Designing a nanobody against ribosomal protein uS10

The target is bacterial small ribosomal subunit protein uS10: MSLQSQDFRIVLHAFDHRLIDKATEKIVSSLKRTGAIICPIPLPTRIKKLTINISPHVDKDARDQYEIRTHKRLIDVYASTDKTADALKRLDDLPSEVSIELRTMSDKKDK

The starting binder is a nanobody, numbered sequentially along its chain: ELQLVESGGGLVQAGGSLTVSCAASGRTFSIRLMGWSRQAPGKERELVAGIGNDGQIRYADTVKGRFTISRDNAKNTLYLQMNSLKPEDTAMYYCAAIAWDPSLEAYRYWGQGTQVTVSG

Computed backbone of the complex, before any changes:
């Protein structure tokens, strides 16, 4: 189904929770004005830990650990309208630090 | 697996009223939205009404003021009260749900439909 389908999902990723939350609020408020049913879904922060040995001697109690925090938000849009399609153009003005993907919803699997 | 079963369709005179129901069973906890769509002969399926988990409701312009969607979460049953019915409302009425699987992917599920025929 194309972006013109009545139901779709917006997937956001960012490393900064403040940017993704602000972007989420902008998208939700913009799309709510179009009459579509909007369901924002907060997801837990994904933390990826990297362990780097910066000493020539391995010392497990003194290892440097780095965190890469990836924040993910889902916004489900149901029963969208022509105005919803127009409002989606505003998504192109969001910060580049926020990755945005649109997915259409699939019908039930056959098997 | 989520299953949807419609009931309550039938023949009704123009100006009359009818309530159709949709019973959901299976993984009902995963439902995010339920709604009604309809398909008349020779036409594409069209949205009639939708209701989200937070109570947001949307109606098609053609049914606003005449149809009322509601959901009983305890019974996992969706209702559509149709008033002031017109012959143009004649269609197969399908229950739909948007639900998540365990991987958080969203899927659209359809019932088999219930026929509503408005005469006169």
């Amino acid at each position: 189904m194309s972006l013109q389908s009545q139901d779709f999902r917006i997937v956001l990723h960012a490393f900064d929770h403040r940017l993704i939350d602000k972007a989420t609020e902008k998208i939700v408020s913009s799309l709510k004005r179009t009459g579509a049913i909007i369901c924002p879904i907060p997801l837990p922060t994904r933390i990826k830990k990297l362990t780097i040995n910066i000493s020539p001697h391995v010392d497990k109690d003194a290892r440097d650990q780095y965190e890469i925090r990836t924040h993910k938000r889902l916004i489900d849009v149901y029963a969208s309208t022509d105005k919803t399609a127009d409002a989606l153009k505003r998504l192109d003005d969001l910060p580049s630090e926020v990755s945005i993907e649109l997915r259409t919803m699939s019908d039930k699997k056959d098997k | 697996e989520l299953q949807l079963v419609e009931s309550g369709g039938g023949l009704v005179q123009a100006g009359g009223s009818l309530t159709v129901s949709c019973a959901a069973s299976g993984r009902t906890f995963s439902i995010r939205l339920m709604g009604w769509s309809r398909q008349a002969p020779g036409k594409e399926r069209e949205l009639v009404a939708g209701i989200g988990n937070d109570g947001q409701i949307r109606y098609a312009d053609t049914v606003k003021g005449r149809f009322t969607i509601s959901r009983d979460n305890a019974k996992n049953t969706l209702y559509l009260q149709m008033n002031s019915l017109k012959p143009e409302d004649t269609a197969m009425y399908y229950c739909a749900a948007i639900a998540w699987d365990p991987s958080l992917e969203a899927y659209r599920y359809w019932g088999q439909g219930t026929q509503v025929t408005v005469s006169g």

All structures here are computed, and the effect of each mutation is inferred from a prediction rather than measured.

Q: The first candidate carries A106P in the binder's CDR3, where alanine rests against target M105. Does this variant represent an improvement in predicted binding?

A: No; predicted binding is neither better nor worse, and the starting design remains the parent sequence. Proline keeps the M105 contact and reaches target R9, while binder R58 picks up target T81, but these additions bring no clear benefit.

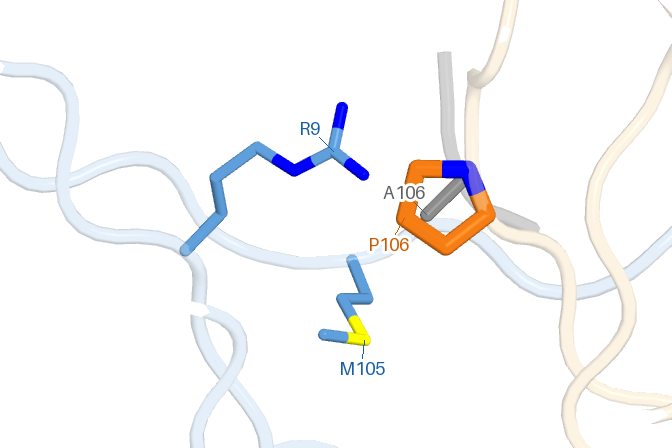
A106P is shown beside target R9 and M105, with the old side chain gray, the new one orange and target residues blue. Throughout, dashed lines are the polar contacts of just the one model drawn; the text follows the consensus of the predictions, so the two can differ.

Q: Binder Q56, in CDR2, lies against target I37 and hydrogen-bonds to the backbone of target I38. Is predicted binding gained or reduced with Q56W?

A: Reduced, so glutamine stays. The variant cannot be placed reliably on the target. Tryptophan is much bulkier and probably cannot reproduce the hydrogen bond that the slim glutamine amide makes.

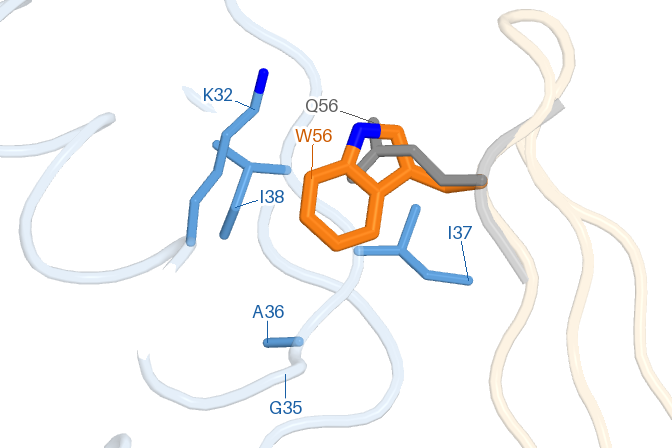
Q56W is overlaid on the parent's pose near target A36, I37 and I38.

Q: This candidate pairs G52A in CDR2 with A106P. Binder G52 only grazes target I37, and binder A106 contacts target M105. Does the pair make the modelled association less stable?

A: No, the modelled association becomes more stable, and both mutations enter the parent sequence. A52 lightly brushes target I37 and C39, and P106 meets target R9 and M105. Since A106P alone changes little, the gain appears to need G52A, by itself or together with the proline. The added methyl may fill a small gap or steady CDR2.

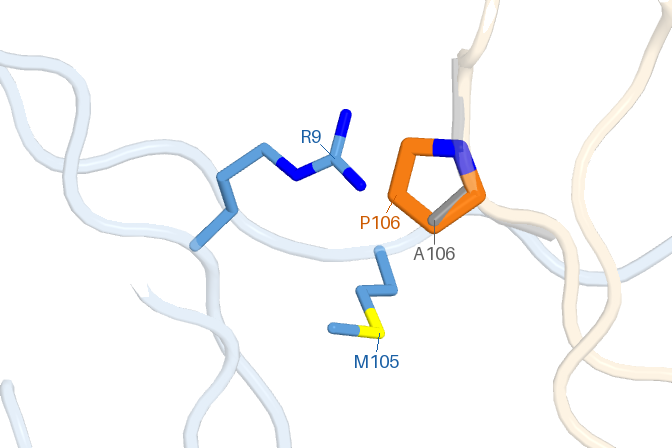
A106P is shown with target R9 and M105.

Q: Binder L104, in CDR3, hydrogen-bonds through its backbone to target R9. How does L104F change predicted binding?

A: It leaves predicted binding about as it is, and leucine is retained. Phenylalanine makes the same backbone bond, which plausibly explains why the choice of side chain matters little.

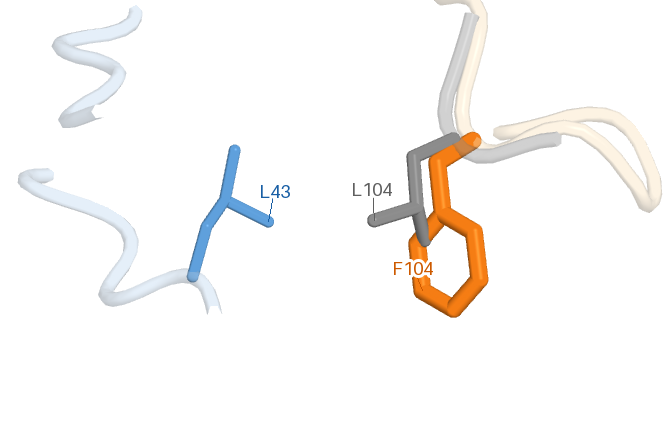
L104F is shown with target L43.

Q: Binder R58, in CDR2, stretches along target G35, I37 and A79 and hydrogen-bonds to the A79 backbone. Does R58L represent an improvement in predicted binding?

A: No, it is a large predicted regression and is discarded. No dependable binding arrangement emerges. Leucine is hydrophobic, but it lacks the reach and hydrogen-bonding tip that this site seems to use.

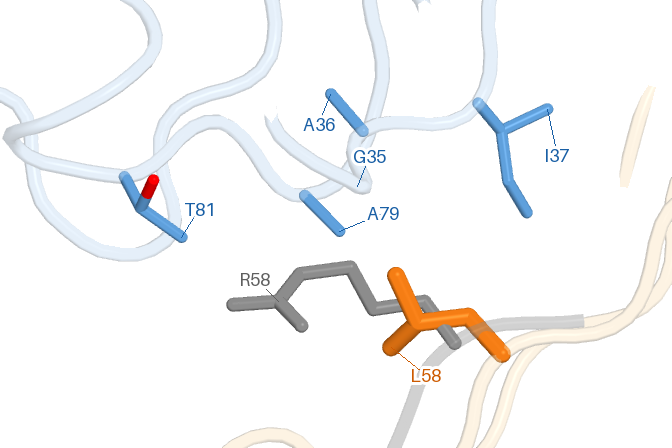
R58L is shown with target G35, I37, A79 and T81.

Q: In CDR3, binder W100 contacts target I41 and hydrogen-bonds to target D76. Binder R108 forms salt bridges with target D7 and D107 and pairs its backbone with those of target S106 and K108. Is predicted binding gained or reduced with W100R plus R108G?

A: Greatly reduced, and neither mutation is kept. The complex has no well-defined geometry. Glycine cannot form salt bridges, and the new arginine would bring positive charge near target R9, but this candidate cannot separate the two effects.

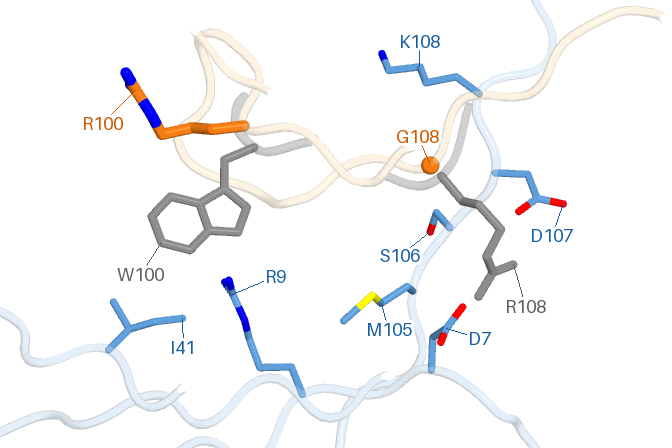
W100R and R108G are overlaid on the parent's pose near target D7, R9, I41 and D107.

Q: W100M replaces the binder tryptophan that touches target I41 and bonds to target D76. Does it make the modelled association less stable?

A: No, modelled stability is about the same, and the parent sequence keeps tryptophan. Methionine preserves the I41 contact without the hydrogen bond. This suggests that hydrophobic contact is sufficient here and that the bond to D76 is dispensable.

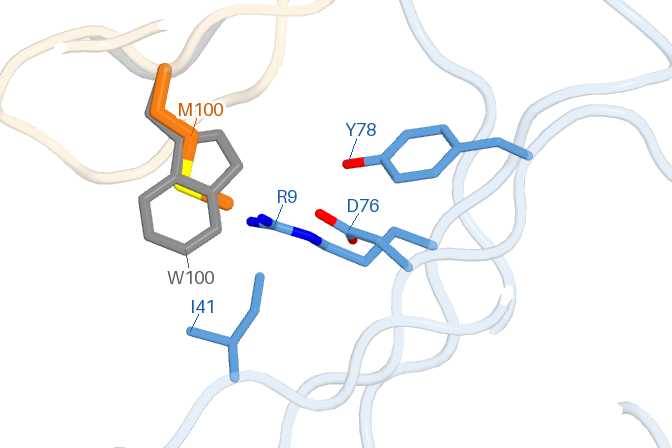
W100M is shown with target R9, I41, D76 and Y78.

Q: Binder E105, in CDR3, forms a salt bridge with target R103, as binder R108 does with target D7 and D107. How do E105M and R108H together change predicted binding?

A: They erode predicted binding severely and are dropped. The binder's placement becomes uncertain. Methionine is uncharged and histidine is short and mostly neutral, so lost charge pairing is a likely cause, though each mutation's share is unknown.

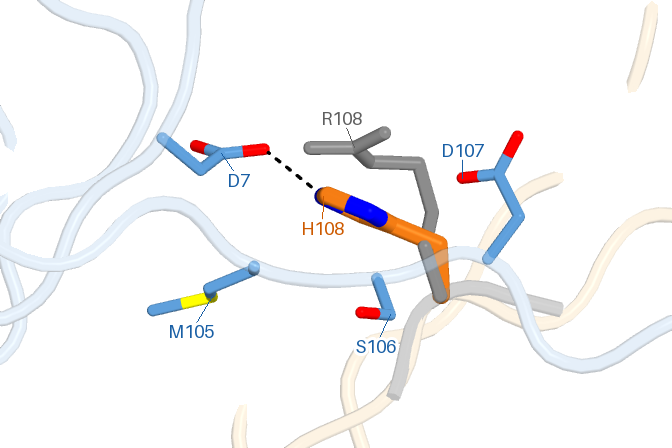
R108H is shown with target D7, M105, S106 and D107.

Q: R108F changes only the binder arginine that pairs with target D7 and D107. Is this variant predicted to improve binding?

A: No, a large regression is predicted, and arginine stays. The model finds no convincing fit. Phenylalanine supplies bulk but can offer the aspartates neither charge nor side-chain hydrogen bonds, so size alone appears insufficient.

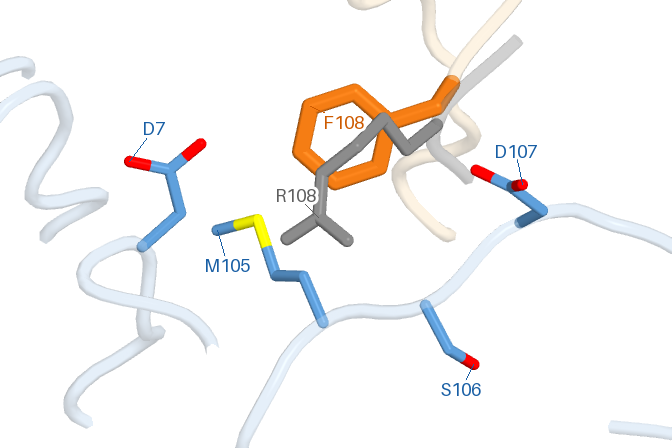
R108F is shown with target D7, M105, S106 and D107.

Q: Binder I57, in CDR2, just brushes target I37, while binder E105 pairs with target R103. Is predicted binding gained or reduced with I57R plus E105D?

A: Reduced, leaving the parent sequence unchanged. R57 still only skims I37, while D105 loses the salt bridge and makes a glancing contact with target R9. Aspartate may be too short to reach R103, although a cost from I57R cannot be excluded.

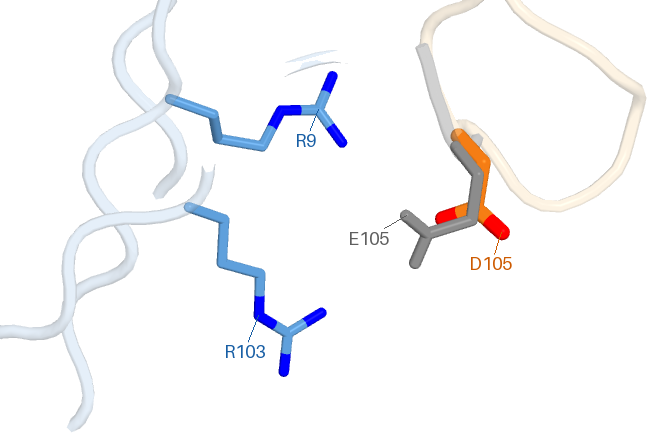
E105D is shown with target R9 and R103.

Q: R58I replaces the binder arginine that lies over target G35, I37 and A79 and bonds to the A79 backbone. Does it make the modelled association less stable?

A: Yes, the modelled association becomes less stable, and the mutation is set aside. The variant's contacts cannot be assigned with confidence. Like leucine, isoleucine is shorter than arginine and has no side-chain donor, which again points to the value of reaching the target backbone.

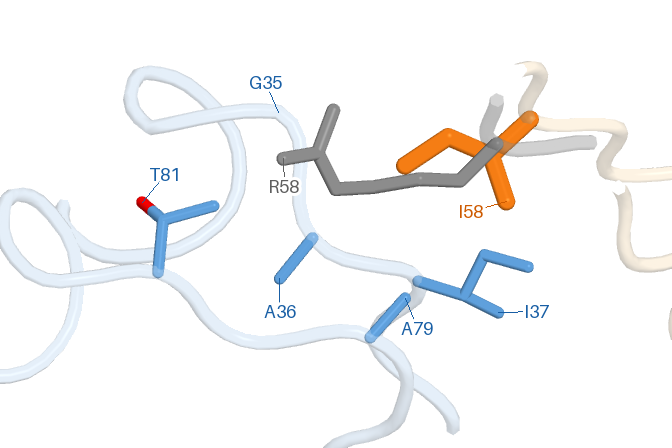
R58I is shown with target G35, I37, A79 and T81.

Q: Binder L33, in CDR1, sits against target I37 and Y78, and binder Q56 touches target I37 and bonds to the I38 backbone. Briefly, how do L33N and Q56V change predicted binding?

A: They erode predicted binding sharply, and neither is carried forward. No trustworthy complex results. Asparagine puts a polar amide against a hydrophobic patch, and valine cannot make glutamine's hydrogen bond; either or both could be responsible.

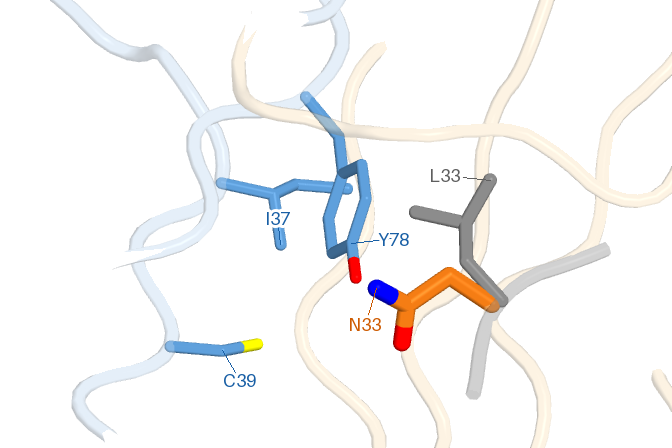
L33N is overlaid on the parent's pose near target I37, C39 and Y78.

Q: Binder I98, in CDR3, nestles against target D7, Y78 and M105, while binder R58 bonds to the backbone of target A79. Does R58Y with I98E represent an improvement in predicted binding?

A: No, the pair is a large predicted regression and is rejected. The binder has no settled position. Glutamate would place a negative charge in largely hydrophobic surroundings beside D7, and tyrosine may not reproduce arginine's bond, but neither mutation is tested alone.

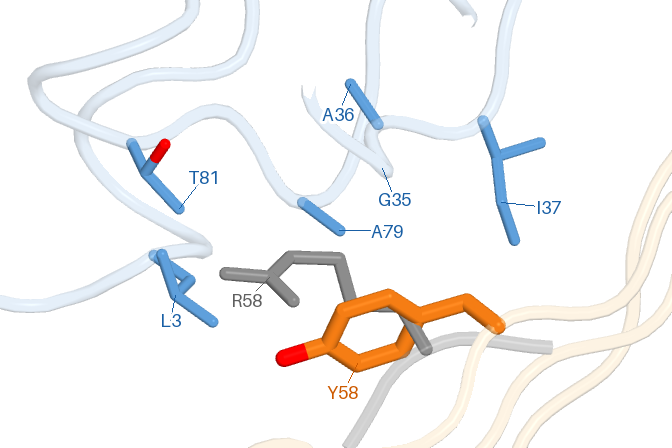
R58Y is shown with target G35, I37, A79 and T81.

Q: R108G, now by itself, removes the binder side chain that bridges target D7 and D107. Is predicted binding gained or reduced?

A: Greatly reduced, so the parent sequence stands. The bound arrangement is again unreliable. Glycine gives up the salt bridges and may loosen the backbone that pairs with target S106 and K108. This mutation is enough to account for the earlier loss with W100R plus R108G, which leaves the effect of W100R open.

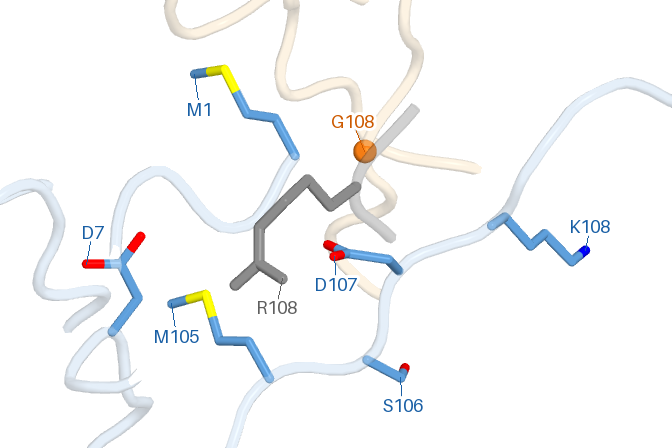
R108G is shown with target D7, S106, D107 and K108.

Q: Binder I98 contacts target D7, Y78 and M105, and binder W100 engages target I41 and D76. Do I98V and W100R together make the modelled association less stable?

A: Yes, the modelled association becomes far less stable, and both are dropped. There is no reliable structure to inspect. Valine may leave a gap, and arginine may suit the surface near target I41 and R9 poorly, but the loss cannot be assigned to either one.

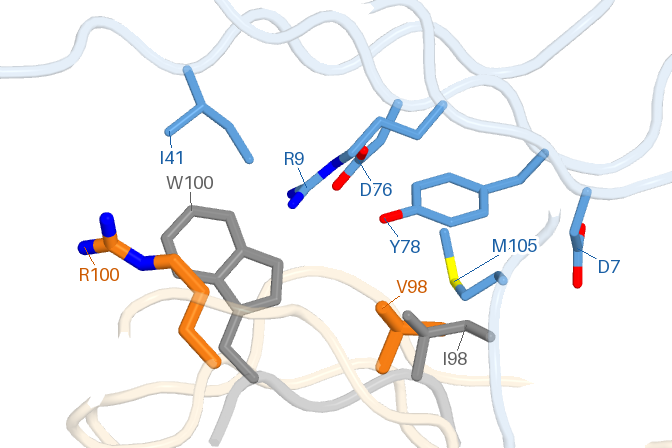
I98V and W100R are shown with target D7, R9, I41, D76, Y78 and M105.

Q: Binder R32, in CDR1, makes slight contact with target Y78, as binder A52 does with target I37 and C39. How do R32L and A52F change predicted binding?

A: They erode predicted binding heavily and are not kept. The model cannot seat the binder with confidence. A phenyl ring may crowd a space that accommodates a methyl group, though losing R32 could also matter.

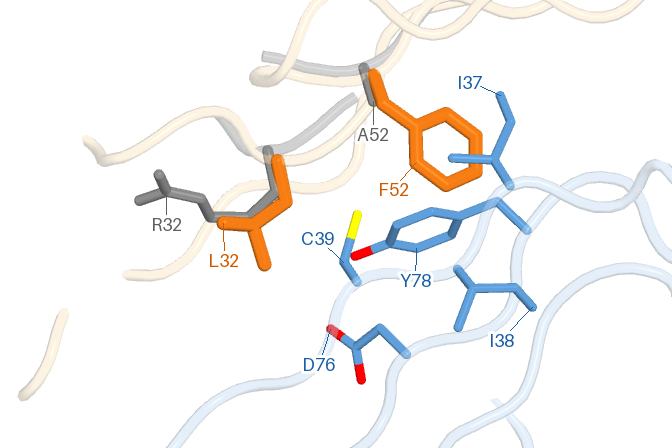
R32L and A52F are overlaid on the parent's pose near target I37, C39 and Y78.

Q: L33D replaces the binder leucine that rests on target I37 and Y78. Does this variant represent an improvement in predicted binding?

A: No, it is a large predicted regression, and aspartate is rejected. No clear binding mode is found. Burying a carboxylate against these side chains would strip away its water without supplying a charged partner, which probably explains the loss.

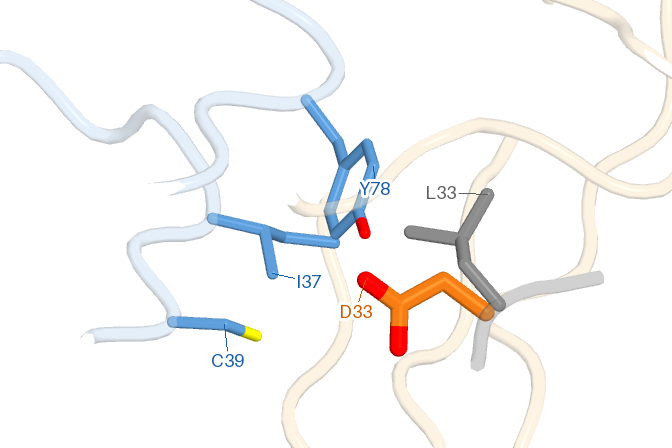
L33D is overlaid on the parent's pose near target I37, C39 and Y78.

Q: L33Y replaces the same binder leucine, next to target I37 and Y78. Is predicted binding gained or reduced?

A: Gained, by a large margin, and L33Y joins G52A and A106P in the parent sequence. Tyrosine contacts the same I37 and Y78, and binder R58 now also meets target T81. The broad aromatic ring probably covers the hydrophobic patch more fully than leucine, although the unchanged partners do not by themselves explain so large a gain.

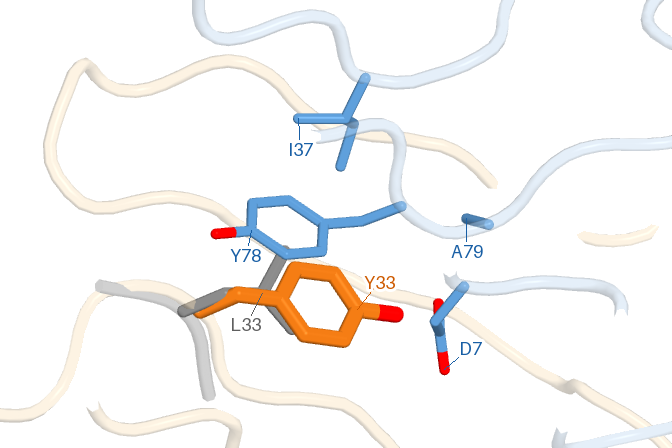
L33Y is shown with target D7, I37, Y78 and A79.

Q: Binder I51, in CDR2, grazes target I37, while binder R108 forms salt bridges with target D7 and D107. Do I51V and R108Q make the modelled association less stable?

A: Yes, the modelled association becomes less stable, and neither is adopted. V51 still grazes I37. Q108 keeps the backbone pairing with target S106 and K108 and hydrogen-bonds to D7, but the salt bridges are gone. The missing charge is a plausible cause, though I51V may contribute.

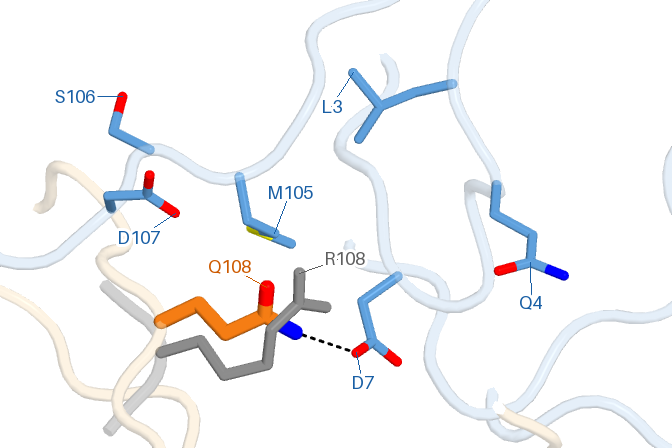
R108Q is shown with target D7, M105, S106 and D107.

The best design overall carries L33Y, G52A and A106P, has a confidently modelled interface, and is predicted to bind far better than the starting nanobody.

Its sequence is: ELQLVESGGGLVQAGGSLTVSCAASGRTFSIRYMGWSRQAPGKERELVAGIANDGQIRYADTVKGRFTISRDNAKNTLYLQMNSLKPEDTAMYYCAAIAWDPSLEPYRYWGQGTQVTVSG

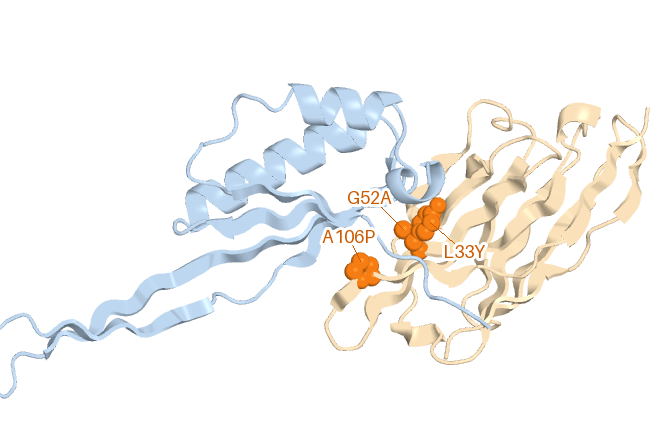
The whole final complex is shown with the target pale blue, the binder pale orange and the side chains that differ from the start as orange spheres.

The predictions favor a binder that covers the hydrophobic patch at target I37 and Y78 and makes polar contacts around it. At binder position 33 they prefer tyrosine to leucine and strongly disfavor aspartate. They favor arginine at binder 108, with its charge toward target D7 and D107 and its backbone paired with target S106 and K108. They also favor binder R58 and Q56, whose long polar side chains reach the target backbone at A79 and I38.

On less direct evidence, from paired mutations, the predictions favor a small alanine at binder 52 alongside P106, a hydrophobic isoleucine at 98 and glutamate at 105. There is more freedom at binder 100, which accepts methionine, and at 104, which contacts through its backbone and accepts phenylalanine. The changes to avoid, by these predictions, are negative charge against the hydrophobic patch, bulky rings at binder 56 and possibly 52, branched aliphatic residues at 58, and loss of the positive charge at 108.